Designing a minibinder for a mycobacterial mannosidase-family protein

The target is an alpha-1,2-mannosidase family domain protein from Mycobacterium, and the sequence here may be just one domain of it. The site is a largely hydrophobic face of beta strands with adjoining loops.

Target sequence: MTVNVPRPIVTIAPGTTGTVTLDAQRMIDGAGDYTITGMSTAGGITVAPVSGRFANDGSASVNVAITVSQAVPEEYYLVYLTTTVGESNRSSVVLVVVMDMESYG

Starting binder, 81 residues: GKTKINFRKEYDLDDDVDLSSSDELRLKIVEDLQEALRKAMKELKKKKGKLPRLVSQDFVETVDDGVLTVEMEMVFEDDDN

Folding the sequences together gives this model.
Amino acid sequence: MTVNVPRPIVTIAPGTTGTVTLDAQRMIDGAGDYTITGMSTAGGITVAPVSGRFANDGSASVNVAITVSQAVPEEYYLVYLTTTVGESNRSSVVLVVVMDMESYG
Amino acid sequence: GKTKINFRKEYDLDDDVDLSSSDELRLKIVEDLQEALRKAMKELKKKKGKLPRLVSQDFVETVDDGVLTVEMEMVFEDDDN
Repeated sequence: MTVNVPRPIVTIAPGTTGTVTLDAQRMIDGAGDYTITGMSTAGGITVAPVSGRFANDGSASVNVAITVSQAVPEEYYLVYLTTTVGESNRSSVVLVVVMDMESYG
Repeated sequence: GKTKINFRKEYDLDDDVDLSSSDELRLKIVEDLQEALRKAMKELKKKKGKLPRLVSQDFVETVDDGVLTVEMEMVFEDDDN
């Protein structure tokens, strides 16, 4: 299995939820059930677990929600994502840029 | 120009540790990666006088003979004015 993150840098305002897309491809097997989980060192950054099923051609394009609480400082954070299907897993890393975009001039 | 910063670390996988189920190992990996990012940002800010912009990053994870190798490359925009 391969997992690609086409846009591995995402900007998320404190108190909001952003998304990142993972494009996964199984090499030999077709359909199958996957799970995606994630973690960060920041206590206020959480990743919603995702479950789904690969298409018959072994492909999946999955949006993963990342929530940043209001209290998280404006900084760069790494989110470690794990995609699992059967006994296979693959890790990916997303850079989360936490920035308050509330005011435009 | 651009500045590239690389991270590489090996983690021993013992008989009782499975990557798919081990939050402790994953937390240690993300802590090490986050510290590498923080250190790189601090050094570039000190050298340039302002926070650098991260423009890309690549991440590779491989397992061989019970050893997990994690590599990450970060590319920062180099503003030398």

The binder's first helix lies across target M39, T41, Y76, L78 and Y80, while its second strand meets target S91 through V93. All structures and binding outcomes here are computed predictions, not measurements. Every change is made to the binder, and each design is built on and compared with the best so far, called the reference.

Binder Q57, in the second strand, hydrogen-bonds to the backbone of target V93. Which way does predicted affinity move with Q57->L? Upward. Leucine packs against target V93 and V94, and covering these nonpolar residues probably outweighs the lost bond. This design becomes the reference.

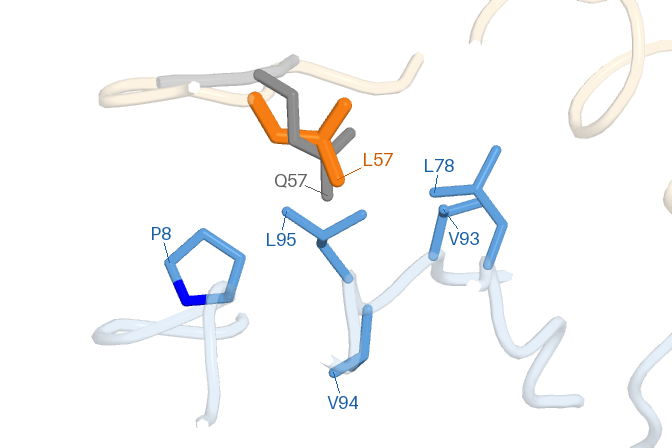
Q57->L near target P8, L78 and V93 to L95, with the old side chain gray, the new one orange and the target's residues blue. Here and below, any dashes link polar atoms that lie close in one sampled model; the description keeps to bonds found in a majority of the models.

In the first helix, binder D23 rests on target M39. Is D23->E an improvement or a regression in predicted binding? Neither; it performs on par. The longer glutamate only grazes M39, suggesting that this contact matters little. The reference stands.

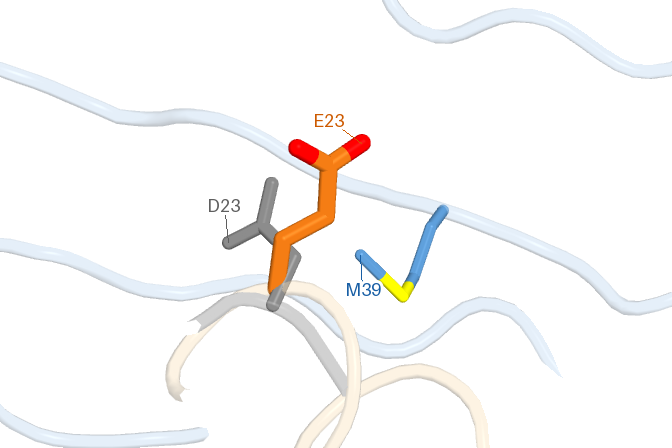
D23->E beside target M39.

Farther along the helix, binder I29 lies against target Y80. What happens to modelled binding with I29->A? It decreases, so the change is dropped. Alanine makes no lasting contact with the target, its methyl group presumably too short to reach the ring.

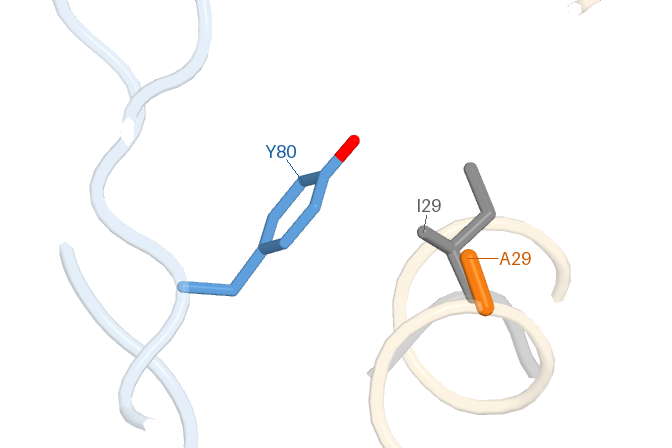
I29->A beside target Y80.

Binder L27 touches target M39, its helix neighbor V30 touches target M39, S40 and Y80, and binder D79 sits in a loop without steady contact. Is L27->Q + V30->I + D79->E likely to harm binding? No, it is predicted to be neutral. I30 settles on target T41, L78 and Y80, Q27 merely brushes the surface, and E79 stays clear. Gains and losses may cancel, and none of the changes is kept.

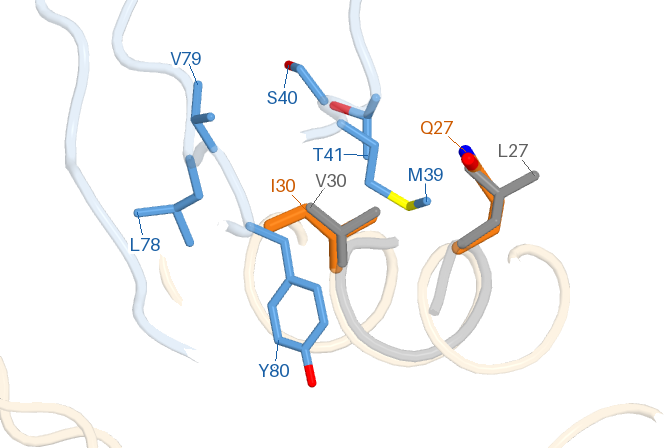
V30->I and L27->Q near target M39, S40, T41, L78 and Y80.

The next design is V30->I + L51->K + F59->H + V63->F. Besides V30, only binder F59 has steady contacts, with target Y80 and S91 to V93. Does this set damage predicted binding? It doesn't; binding improves. I30 spans target M39, T41 and L78 to Y80, and K51 reaches from its loop to target Y76. H59 keeps S91 to V93 but leaves Y80, against which binder E61 now packs, while F63 stays off the interface. Broader coverage may explain the gain, though no single change can be credited. All four enter the reference.

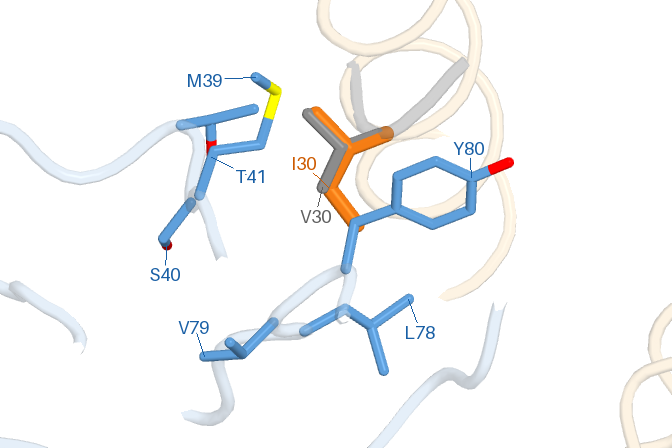
V30->I near target M39 to T41 and L78 to Y80.

Binder L68, in the third strand, has no steady hold on the target. What would you expect from L68->R? Roughly unchanged binding, by prediction. Arginine makes no lasting contact either, which probably explains why the charge is tolerated. The change is not kept.

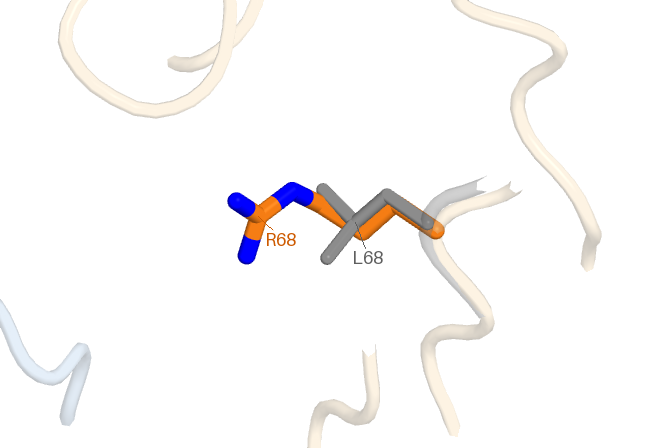
L68->R, with no target residue close enough to draw.

Binder E61, in the second strand, hydrogen-bonds to target Y80 and S91 and also packs against Y80. Where does computed affinity go with E61->M? Sharply downward. Methionine hardly touches either residue, and binder I29 loses Y80 too. A carboxylate able to accept bonds from hydroxyls seems to anchor this region, so E61 stays.

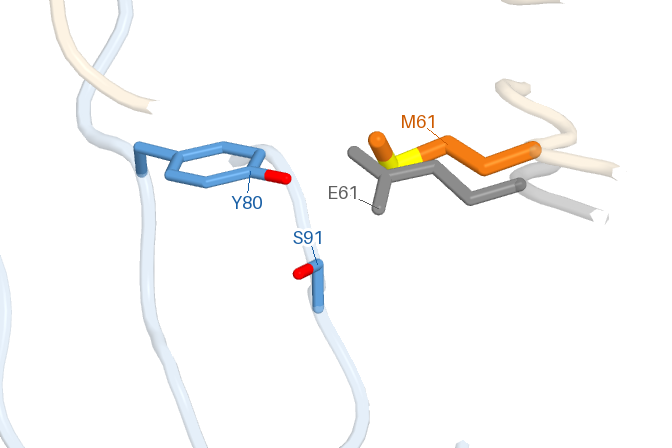
E61->M beside target Y80 and S91.

Binder L37, in the helix, sits on target Y76 and L78. Is L37->F a step forward or back in predicted binding? A step back. Phenylalanine adds target L95, but binder I30 loses target T41 and binder L54 loses target Y76. The ring may crowd its neighbors out of place, and leucine is retained.

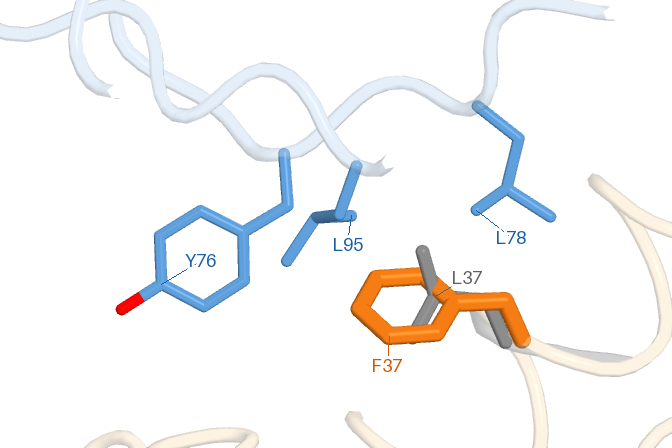
L37->F among target Y76, L78 and L95.

Binder L57 covers target V93 and V94. What does L57->F do to modelled binding? It lowers it. The ring keeps V93 but trades V94 for target I9 and L78, while binder L54 comes off I9. Leucine's shape apparently fits better than a bulky ring, and it remains.

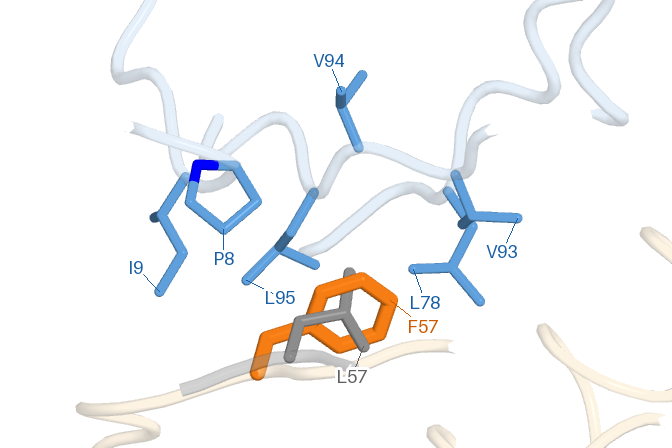
L57->F near target P8, I9, L78 and V93 to L95.

Binder R26, in the helix, packs on target M39, Y80 and T82 and hydrogen-bonds to T82. Binder E31 touches target T41, and binder S56 skims target I9. Is R26->Y + E31->D + S56->E likely to be harmful? Yes, weaker binding is predicted, and the set is dropped. Y26 keeps M39 and Y80 but loses T82, while D31 and E56 make only glancing contact. The missing hydrogen bond is a plausible cause, though it is not tested alone.

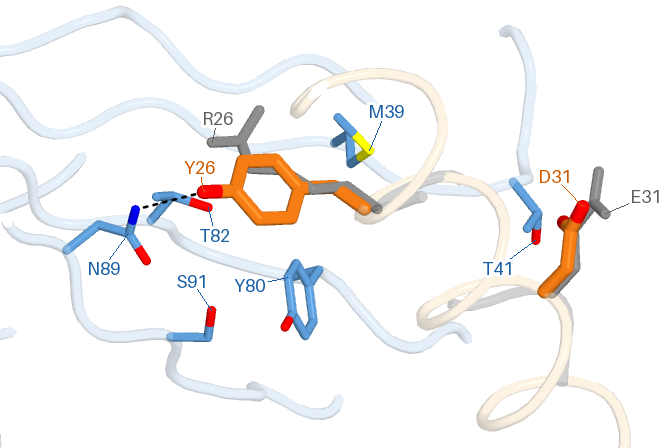
R26->Y and E31->D near target M39, T41, Y80 and T82.

From a loop, binder L54 nestles among target I9, Y76 and L95. Does L54->I damage computed binding? It doesn't; binding is stable. Isoleucine keeps the same partners, and the backbone of binder P52 gains a hydrogen bond to target Y76, while binder E61 loses its bond to target S91. These shifts may balance, and the reference stands.

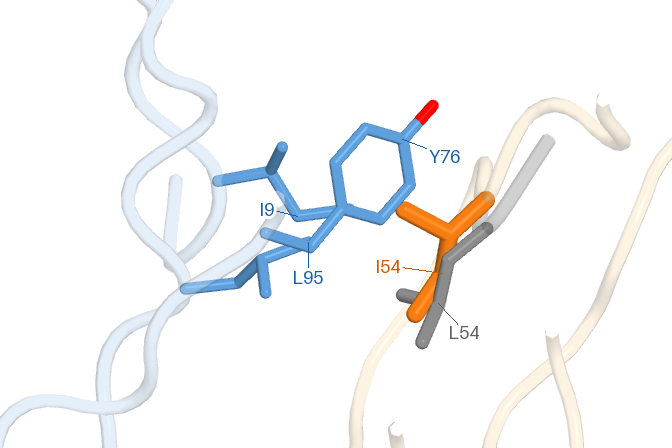
L54->I among target I9, Y76 and L95.

In the reference, binder L27 grazes target M39, binder L33 grazes target L78 and V93, and L54 sits as before. What would you expect from L27->Q + L33->M + L54->I? About the same predicted binding. M33 packs on target Y80 and V93 and the P52 bond reappears, but binder D23 and I30 shed some contact. The added packing brings no net gain, and nothing is carried forward.

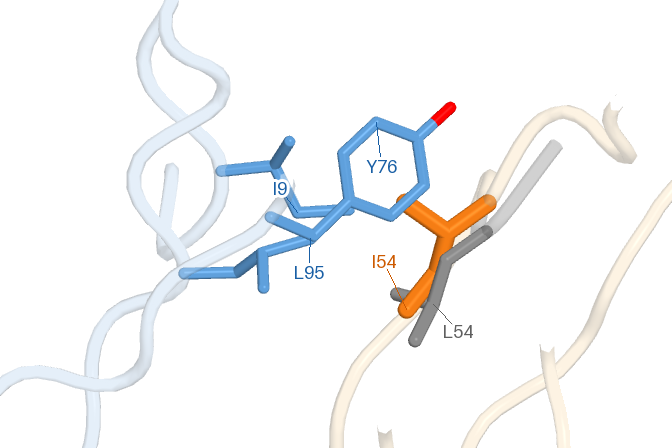
L54->I, one of this design's changes, with target I9, Y76 and L95.

Binder L33, L37 and L57 face the target's hydrophobic strip around L78 and V93, and binder M72, in the third strand, rests on target L78. Which way does predicted affinity move with L33->Y + L37->W + L57->P + M72->R? Far downward, and the binder can no longer be placed reliably. Large rings may crowd the interface, proline may disrupt the strand, and arginine brings charge to a greasy spot. The blame cannot be divided, and all are discarded.

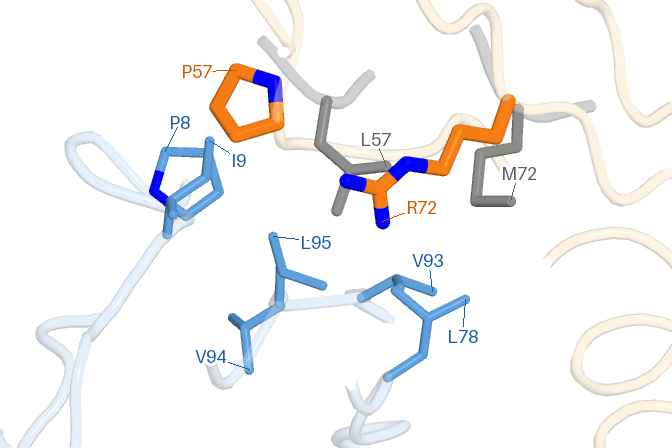
L57->P and M72->R laid onto the earlier design's pose, near target P8, I9, L78 and V93 to L95.

Binder E31 leans on target T41. Does E31->S improve or worsen modelled binding? Neither. Serine scarcely reaches T41, so neither length nor charge seems essential here. The reference keeps E31.

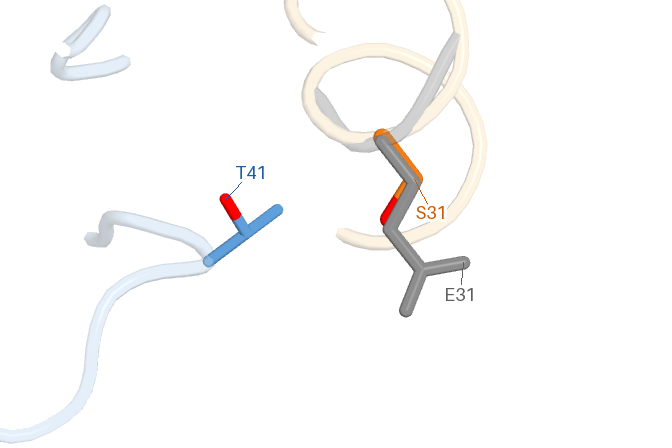
E31->S beside target T41.

Binder L54 still occupies the patch of target I9, Y76 and L95. What happens to predicted binding with L54->Y? It decreases. Tyrosine finds no stable contact, and binder L57 and H59 lose target V94 and S92, respectively. The patch probably accommodates leucine or isoleucine but not this larger ring, which is dropped.

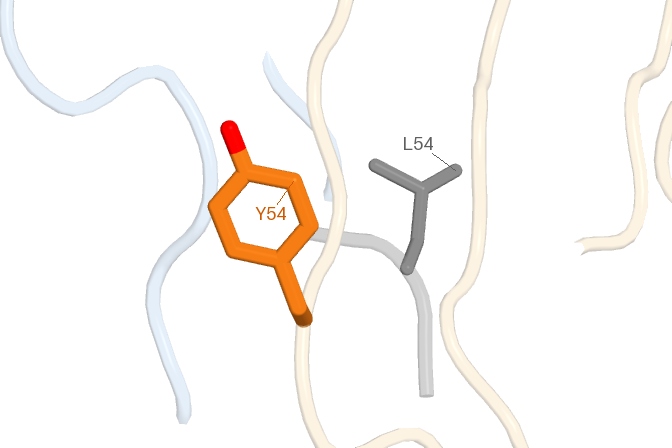
L54->Y, with the old binder laid onto the new pose and no target residue close enough to draw.

Binder R38, in the helix, has no steady contact, while L54 holds its patch and S56 skims target I9. Is R38->D + L54->I + S56->G likely to hurt binding? No, it is predicted to help. I54 keeps the patch, while D38 and G56 only brush target Y76 and I9, respectively. Binder K51 now hydrogen-bonds to the backbone of target E74, the P52 bond returns, and binder L57 reaches target P8. Since L54->I alone is neutral, the gain seems to need one or both companions, perhaps to reseat the loop. This becomes the reference.

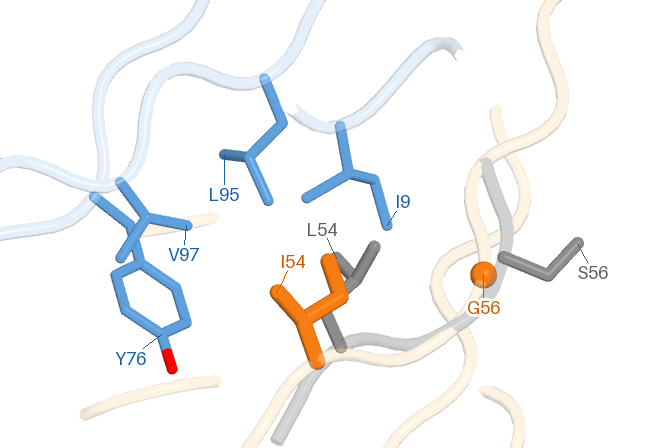
L54->I and S56->G near target I9, Y76, L95 and V97.

Binder R26 and I30 together cover target M39, T41, L78, Y80 and T82. Binder P52 bonds to target Y76, and binder H59 lies along target S91 to V93. Does R26->Y + I30->D + P52->K + H59->N damage predicted binding? It does, severely, and no dependable bound arrangement emerges. Burying aspartate against L78 and Y80 is one likely cost, but any of the changes could contribute. None is kept.

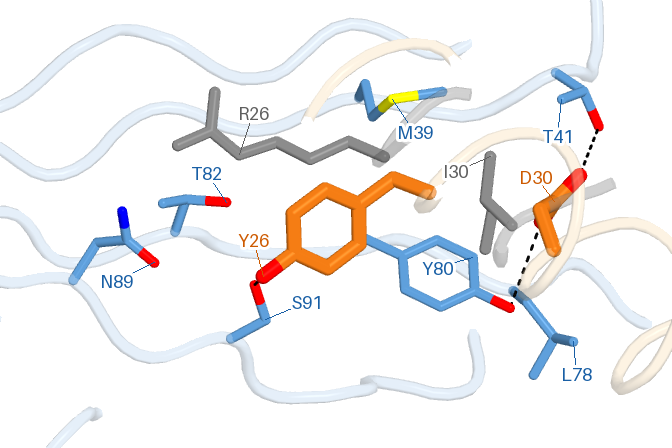
I30->D and R26->Y near target M39, T41, L78, Y80 and T82.

Binder I29 still packs against target Y80. What would you expect from I29->T? Weaker binding, according to the prediction, so isoleucine stays. Threonine does touch Y80, but nearby binder I30 loses target M39. Taken with alanine, this suggests that the position needs a sizeable nonpolar side chain, beyond merely reaching the ring.

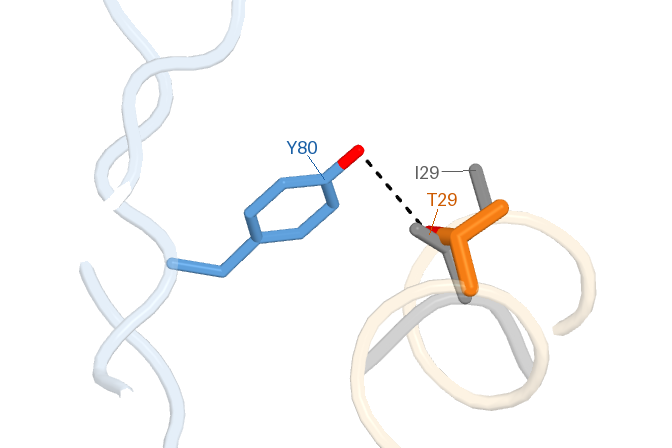
I29->T beside target Y80.

The best design overall carries V30->I + R38->D + L51->K + L54->I + S56->G + Q57->L + F59->H + V63->F. It is predicted to bind far better than the start, with a confidently modelled interface.

Final binder: GKTKINFRKEYDLDDDVDLSSSDELRLKIIEDLQEALDKAMKELKKKKGKKPRIVGLDHVETFDDGVLTVEMEMVFEDDDN

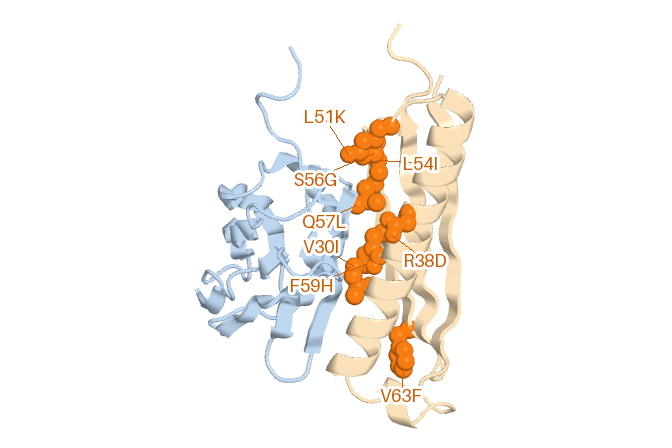
The final complex, with the target pale blue, the binder pale orange and side chains that differ from the start as orange spheres.

For this target, the predictions favor medium-sized aliphatic side chains across the hydrophobic face. In the binder, that means I29 on target Y80, L37 on target Y76 and L78, leucine or isoleucine at 54 among target I9, Y76 and L95, and L57 on target V93 and V94. Binder I30, H59 and M72 complete the packing, though their individual worth is not isolated.

Among polar contacts, the predictions most clearly favor glutamate at binder 61, probably for its bond to target Y80, since its S91 bond can lapse without a predicted penalty. The best design also holds target T82 with binder R26, the backbone of target Y76 and L78 with binder Q34, and target E74 and Y76 with binder K51 and P52. Binder positions 23, 31 and 68 tolerate the substitutions tried. The predictions argue against aromatic rings at 37, 54 and 57, small side chains at 29, methionine at 61 and, less certainly, charges buried against target L78.